A surface that mixes charged side chains with exposed aromatic rings poses a double problem for a binder. Covering the rings means displacing water, yet any charge that loses its water needs a new polar partner. Such a site lies on the loops of a pentapeptide repeat-containing protein from Hyphomicrobiales, the target here for a helical minibinder of 85 residues. All structures and binding outcomes below are computed, and none comes from an assay.

Target sequence, possibly one domain of the protein: MNFKTHFLVLAIASGGLAYSALNAGTALAGCSDYPAPKVDWSGCRKRNADLRDNDFSNANLKNLDAVGSDLRATMFDGADFERAAMTRVNASQASMKNVNFTKVEAGRAKFIQAKLNNSNFEKSVMFRGDFTQADLSGANLNKSEFSRSNFTDANLSGAHIGFANIARANFKGANLKGASFQTTWMYLTRFAGVDLSETVNLTQVQIDIACGDEKTKLPAGLTAPASWPCKFEE

Starting binder: SMKEILKYIRALVEVLAEAKEKGLSEEELVKKVEDVVNKYNDVKEEAGDILGAPTPKSEPTKETVKELLFNAEPYDERYKLMEEQ

Co-folded model of the target and the binder:
Amino acid sequence: MNFKTHFLVLAIASGGLAYSALNAGTALAGCSDYPAPKVDWSGCRKRNADLRDNDFSNANLKNLDAVGSDLRATMFDGADFERAAMTRVNASQASMKNVNFTKVEAGRAKFIQAKLNNSNFEKSVMFRGDFTQADLSGANLNKSEFSRSNFTDANLSGAHIGFANIARANFKGANLKGASFQTTWMYLTRFAGVDLSETVNLTQVQIDIACGDEKTKLPAGLTAPASWPCKFEE
Amino acid sequence: SMKEILKYIRALVEVLAEAKEKGLSEEELVKKVEDVVNKYNDVKEEAGDILGAPTPKSEPTKETVKELLFNAEPYDERYKLMEEQ
Repeated sequence: MNFKTHFLVLAIASGGLAYSALNAGTALAGCSDYPAPKVDWSGCRKRNADLRDNDFSNANLKNLDAVGSDLRATMFDGADFERAAMTRVNASQASMKNVNFTKVEAGRAKFIQAKLNNSNFEKSVMFRGDFTQADLSGANLNKSEFSRSNFTDANLSGAHIGFANIARANFKGANLKGASFQTTWMYLTRFAGVDLSETVNLTQVQIDIACGDEKTKLPAGLTAPASWPCKFEE
Repeated sequence: SMKEILKYIRALVEVLAEAKEKGLSEEELVKKVEDVVNKYNDVKEEAGDILGAPTPKSEPTKETVKELLFNAEPYDERYKLMEEQ
């Protein structure tokens, strides 16, 4: 229930704004509303905005156009970003636990040291994203595009990465314990020094096109290909 | 948009399928891929990022075409499997 209009049904003799507000169950985005918990900015245009240090917990941000915006150190826990445009946003050090990021377009976005625990990235497009030191534990990355993304020192324990594209992504220092890789595309994905021994659904075909080194630990039954270590240009 | 990127990838896969069916030379394949690359010039950089392949120039080399198609075909197959789930 986004608006409570139940109490304005009384005898308003003429229409207009007050009459429109009497439509029970109808919600309208408040694009002029200040940042606040549960704010409805759905469909709003907030490009290149300075939104730092605000509280958007549980906000409705569906279809938000936030391209290029500064979201550093902002609270978004429980927010709904479904289909939002977030290309090149800086969400470093933001708290974004249990956020709906489904179908978001966020190429080149920064999430350095962000708290993304249990957030849903299903079908999101996040190529060249920076997740350095982010907490993605339990996150759903299924069916997403994370090619060329940086997961250096990120926590991906228990993450679901099925049917995802992580081609050329970097996992140096990442925690992947319990992460699942069902049908994940990992062409030249960097796993040098990474412990993959407790991952699930990782196959030899996937390992054969990925990159690791002598310190990479593989699940039982998988072997390091002769092509390791790969050379990369940073 | 992702929709336009997917159209580009499918067009590359269709060229590869035609090349296999008709036995096209490498030079004929490169030319047909070049036509697709130029048709989708607006998305080719993002598509290269998604495929994990080099972004092809207007006149792609044999090496660039090989890597592009190597990534495009399994990407398309994986995407179809994903849609069926």

Each mutant is made from the running best, initially the starting binder, and compared with it. Mutations are always in the binder.

The first mutant is Ala17Lys, at a position in helix 1 with no lasting contact with the target. This form of the binder is predicted to grip the target about as tightly as the starting design. The lysine finds no partner either, and the binder's Met82 slips off the target's Phe163. A charge added away from the interface seems to offer little, and it is not kept.

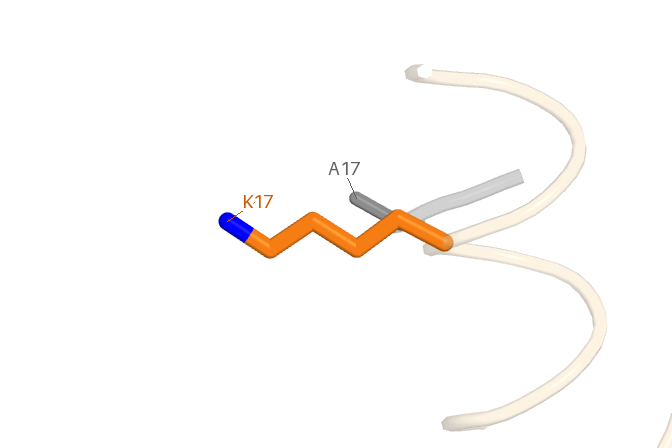
Ala17Lys, with no target residue close enough to draw; close-ups show the old side chain in gray, the new one in orange and target residues in blue. Dashes in these pictures mark polar contacts in a single prediction; the discussion ignores those that don't recur across predictions.

Met2Glu replaces a helix 1 methionine that rests against the target's Glu145. Introduced into this binder, it is a predicted setback for binding. The mutant cannot be placed reliably on the target, so its contacts are unknown. Repulsion between neighbouring carboxylates is a plausible cause, and Met2 stays.

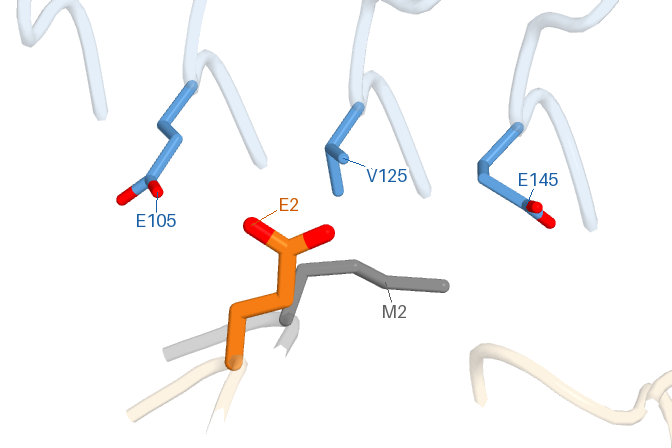
Met2Glu with the target's Glu105, Val125 and Glu145.

Ile50Leu changes a helix 3 residue that packs against the target's Phe127 and Glu145 and hydrogen-bonds through the backbone to Asn165. The binder bearing it is expected to stick about as well as the running best. Leucine gives up Phe127, keeps the other contacts and adds a backbone hydrogen bond to the target's Ser147. Elsewhere, the binder's Gln85 reaches the target's Lys143, while Met82 leaves Phe163. Gains and losses may simply cancel, and the mutation is set aside.

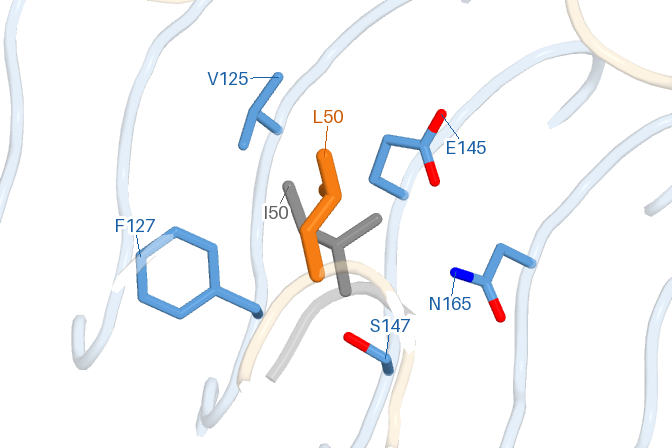
Ile50Leu with the target's Val125, Phe127, Glu145, Ser147 and Asn165.

Tyr75Arg acts in helix 4, where the tyrosine both lies against the target's Glu145 and hydrogen-bonds to it. With this variant, binding is expected to decrease relative to the running best. No dependable binding arrangement emerges. Although arginine could in principle pair with glutamate, the position may need the packing of a ring more than a complementary charge. The arginine is discarded.

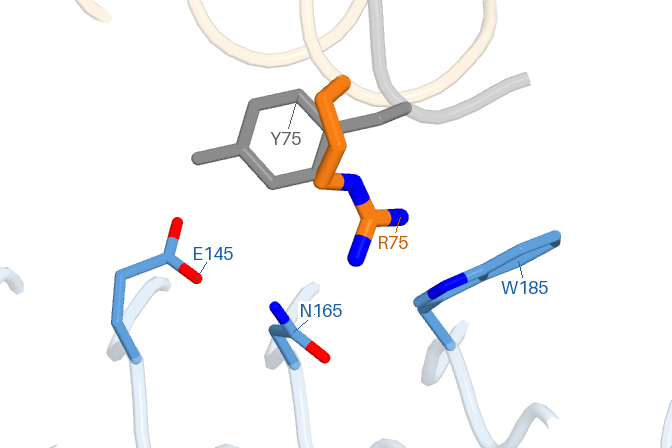
Tyr75Arg with the target's Glu145, Asn165 and Trp185.

Tyr75Phe/Met82Ile removes that tyrosine's hydroxyl and also replaces a helix 4 methionine that touches the target's Lys143 and Phe163. Following these mutations, the target is predicted to be bound better than by the running best. Phe75 still packs against Glu145, without the hydrogen bond, and Ile82 lies against the target's Lys123 and Lys143. The binder's Phe70 and Asn71 now engage the target's Trp185, and Gln85 hydrogen-bonds to Lys143. Helix 4 may be seating more snugly, though neither mutation can be credited alone. Both are carried forward.

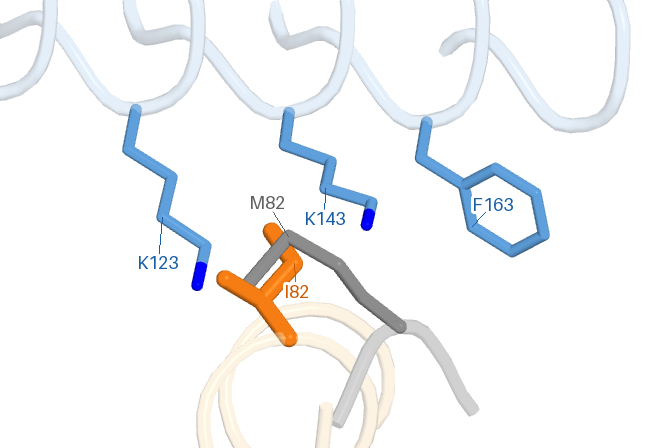
Met82Ile with the target's Lys123, Lys143 and Phe163.

Ile50Leu returns in this new background, where the isoleucine touches the target's Phe127 and makes backbone hydrogen bonds to Ser147 and Asn165. Next to the running best, the variant binds better in the prediction. This time leucine preserves all those contacts and adds packing against Glu145. The earlier trade seems to have become a net gain, a reminder that a mutation's value depends on its surroundings. Leu50 is kept.

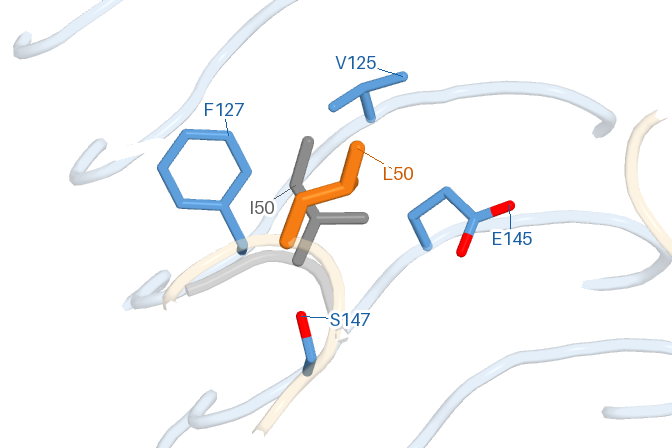
Ile50Leu with the target's Val125, Phe127, Glu145 and Ser147.

Asp49Tyr replaces a helix 3 aspartate that forms salt bridges with the target's Arg108, Arg128 and Arg148, packs against Phe127 and makes a backbone hydrogen bond to Ser147. This form of the binder is predicted to grip the target far less tightly. Its position on the target becomes uncertain. A bulky neutral ring presumably cannot stand in for a compact negative charge among clustered arginines, so Asp49 remains.

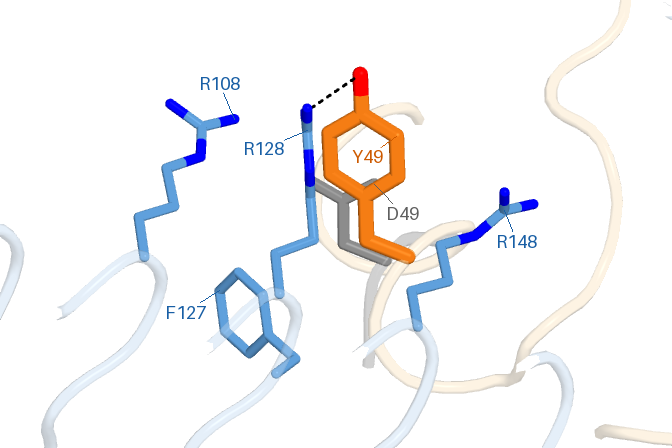
Asp49Tyr with the target's Arg108, Phe127, Arg128 and Arg148.

Asn41Pro/Pro74Ala changes a loop asparagine that makes no steady target contact and a helix 4 proline that sits against the target's Trp185. Together, the mutations are a predicted improvement for binding. Pro41 stays clear of the target, Ala74 still meets Trp185, and the binder's Ile82 loses touch with the target's Lys123, so the contacts do not explain the gain. Proline can stiffen a loop, while alanine restores a backbone NH and favors a helix, so either might steady the binder's fold. Both join the running best.

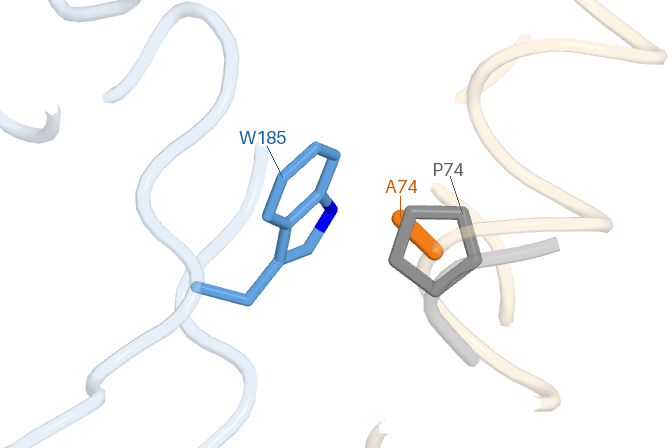
Pro74Ala with the target's Trp185.

Glu77Gln neutralizes a helix 4 residue with no persistent partner on the target. The binder bearing it is modelled to stick about as well as the running best. Glutamine makes no steady contact either, suggesting that this charge matters little to the interface. Glu77 is left in place.

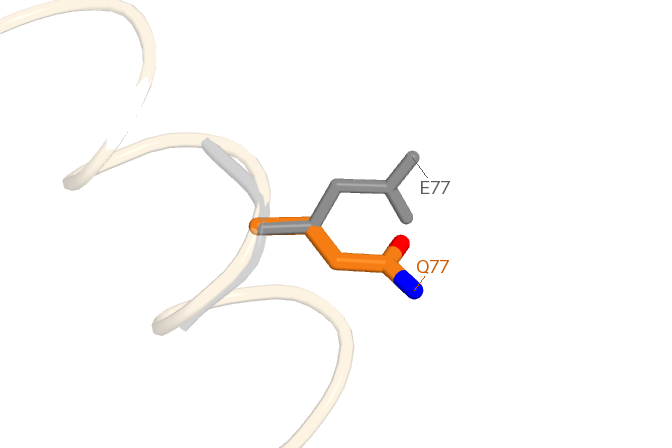
Glu77Gln, with no target residue close enough to draw.

Tyr79Lys replaces a helix 4 tyrosine that only grazes the target's Glu145. For this variant, binding is expected to increase relative to the running best. Lys79 forms a salt bridge with Glu145, which apparently outweighs the loss of the hydrogen bond from the binder's Gln85 to the target's Lys143. Compare the arginine at position 75: a positive charge seems to pay where it replaces a marginal contact and leaves the neighbouring ring in place. Lys79 is carried forward.

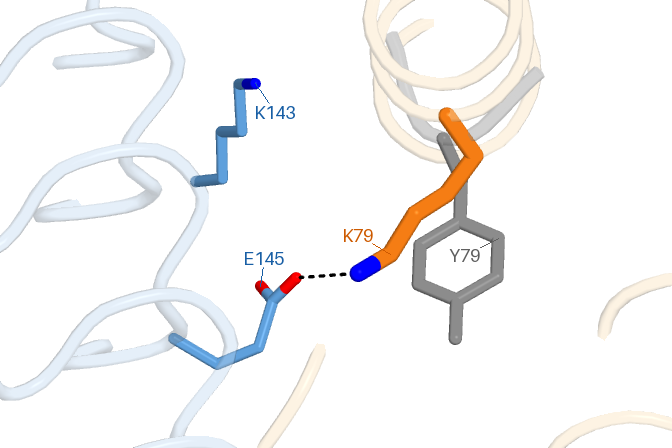
Tyr79Lys with the target's Lys143 and Glu145.

Val13Ala/Glu59Lys alters a valine in helix 1 and a glutamate in a loop, neither in regular contact with the target. Following these mutations, the target is predicted to be bound far worse than by the running best. No trustworthy model of the complex results, and the original contacts offer no explanation. The smaller alanine might loosen the binder's core, or the charge reversal might be unwelcome near an arginine-rich site, but the effects cannot be separated. Neither mutation is kept.

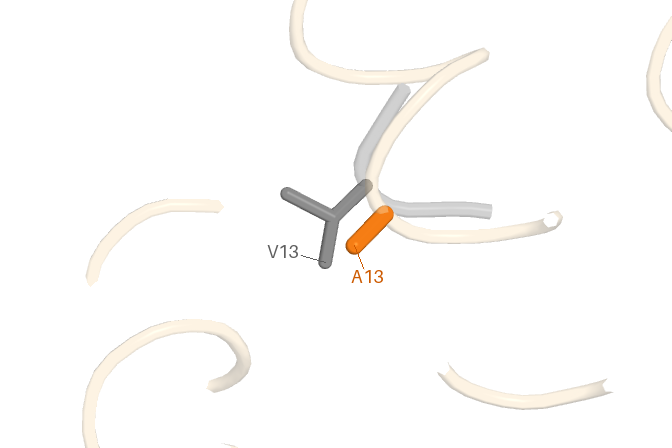
Val13Ala, with the variant laid onto the earlier design's pose and no target residue close enough to draw.

Phe70Ile/Asn71Gln changes adjacent residues in helix 4. The phenylalanine packs against the target's Trp185 and Tyr187, while the asparagine hydrogen-bonds to Trp185 and touches Tyr187. Next to the running best, this variant is computed to bind better. Ile70 and Gln71 keep the same partners. The binder's Leu51 gains a backbone hydrogen bond to the target's Asn165, while Glu67 loses its hydrogen bond to Tyr187. A branched aliphatic group beside a longer amide may fit these rings more comfortably, although the individual contributions are unknown. The pair is retained.

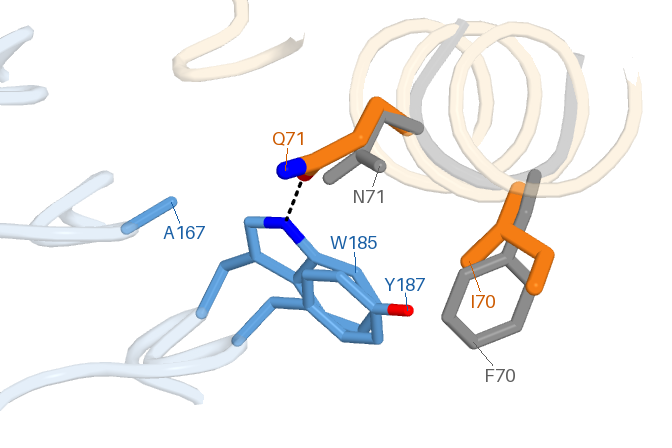
Phe70Ile/Asn71Gln with the target's Ala167, Trp185 and Tyr187.

Gly48Trp puts a large ring in helix 3, where glycine just brushes the target's Arg148. This form of the binder is predicted to grip the target less tightly. Trp48 finds no steady partner. The binder's Met2, Pro54 and Thr55 pick up contacts with the target's Glu105, Arg168 and Arg128, respectively, but Leu51 loses its bond to Asn165. The added bulk may shift the binder into a poorer fit despite the new contacts, and Gly48 stays.

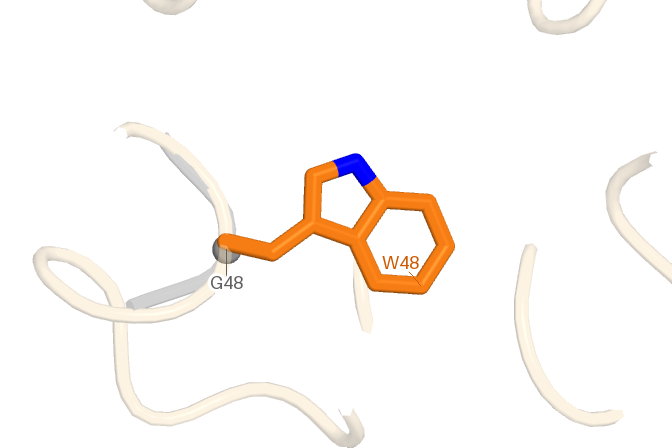
Gly48Trp, with no target residue close enough to draw.

Asp49Glu/Ala53Glu lengthens the aspartate that pairs with the target's Arg108, Arg128 and Arg148, and adds an acid at a loop alanine that makes a backbone hydrogen bond to Arg148. With this variant, binding is expected to fall sharply relative to the running best. Glu49 keeps Arg128 and Arg148 but loses Arg108, and Glu53 retains the backbone bond without gaining a salt bridge. The binder's Pro54 and Glu67 gain contacts, but Leu50 leaves the target's Phe127, Leu51 leaves Asn165 and Ile70 leaves Trp185. The arginine cluster may require aspartate's shorter reach, though Glu53 could share the blame. Both mutations are dropped.

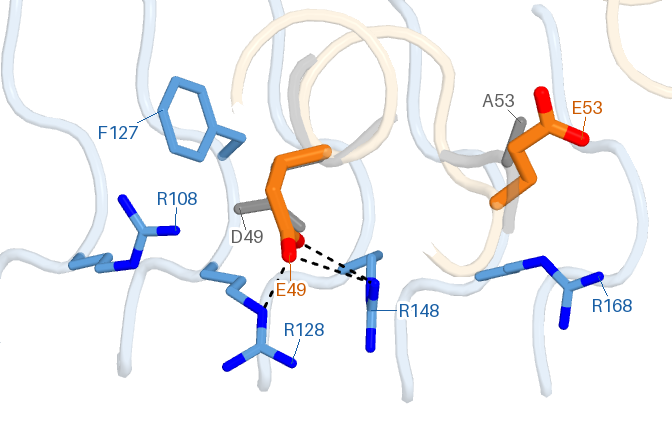
Asp49Glu/Ala53Glu with the target's Arg108, Phe127, Arg128, Arg148 and Arg168.

Ile82Leu moves the branch point of a helix 4 side chain that by now lies against the target's Lys143 and Phe163. Introduced into this binder, it is a predicted setback for binding. Leucine keeps both partners, but the binder's Arg78 loses its hydrogen bond to the backbone of Phe163, and Gln85 no longer packs on that residue. Isoleucine's shape may hold the end of the helix where its neighbours can reach the target, so it is retained.

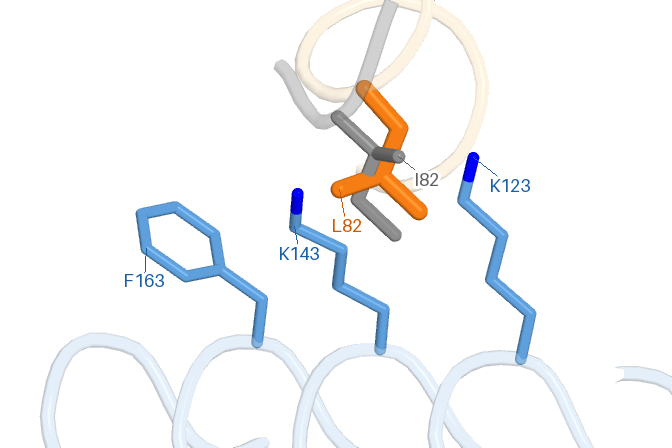
Ile82Leu with the target's Lys123, Lys143 and Phe163.

The best design overall carries Asn41Pro/Ile50Leu/Phe70Ile/Asn71Gln/Pro74Ala/Tyr75Phe/Tyr79Lys/Met82Ile. It is predicted to bind far better than the starting design, with a confidently modelled interface.

Final binder: SMKEILKYIRALVEVLAEAKEKGLSEEELVKKVEDVVNKYPDVKEEAGDLLGAPTPKSEPTKETVKELLIQAEAFDERKKLIEEQ

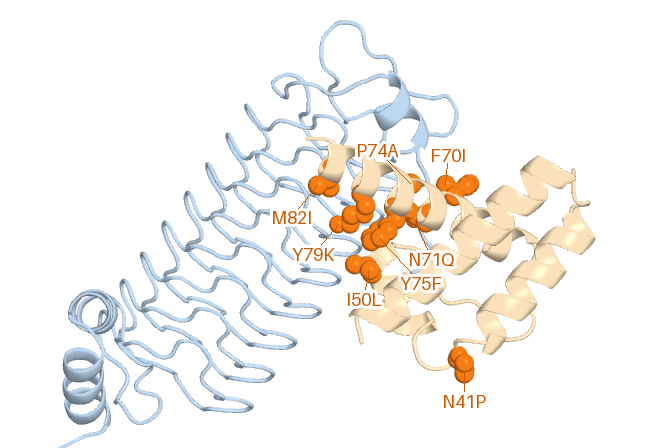
The whole final complex, with the target in pale blue, the binder in pale orange and side chains that differ from the start as orange spheres.

On helix 3, the predictions favor a short acid, Asp49, facing the target's Arg108, Arg128 and Arg148. Beside it, the binder's Leu50 supplies hydrophobic packing against the target's Phe127 and Glu145, and binder positions 49 to 53 make backbone hydrogen bonds with the target's Ser147, Arg148, Asn165 and Arg168.

On helix 4, they favor a ring at position 75 against the target's Glu145, with the binder's Arg78 and Lys79 supplying opposite charge. The target's Trp185 and Tyr187 are covered by aliphatic Ile70, the amide of Gln71 and small Ala74, while the binder's Glu67 pairs with the target's Arg168. Branched Ile82, with Leu81 and Gln85, covers the patch formed by the target's Lys143 and Phe163.

The predictions disfavor an acid at binder position 2, tryptophan at 48, tyrosine at 49, arginine at 75 and leucine at 82, as well as the combinations Asp49Glu/Ala53Glu and Val13Ala/Glu59Lys. Overall, they favor charges placed within reach of a partner and nonpolar side chains whose shape preserves the contacts around them.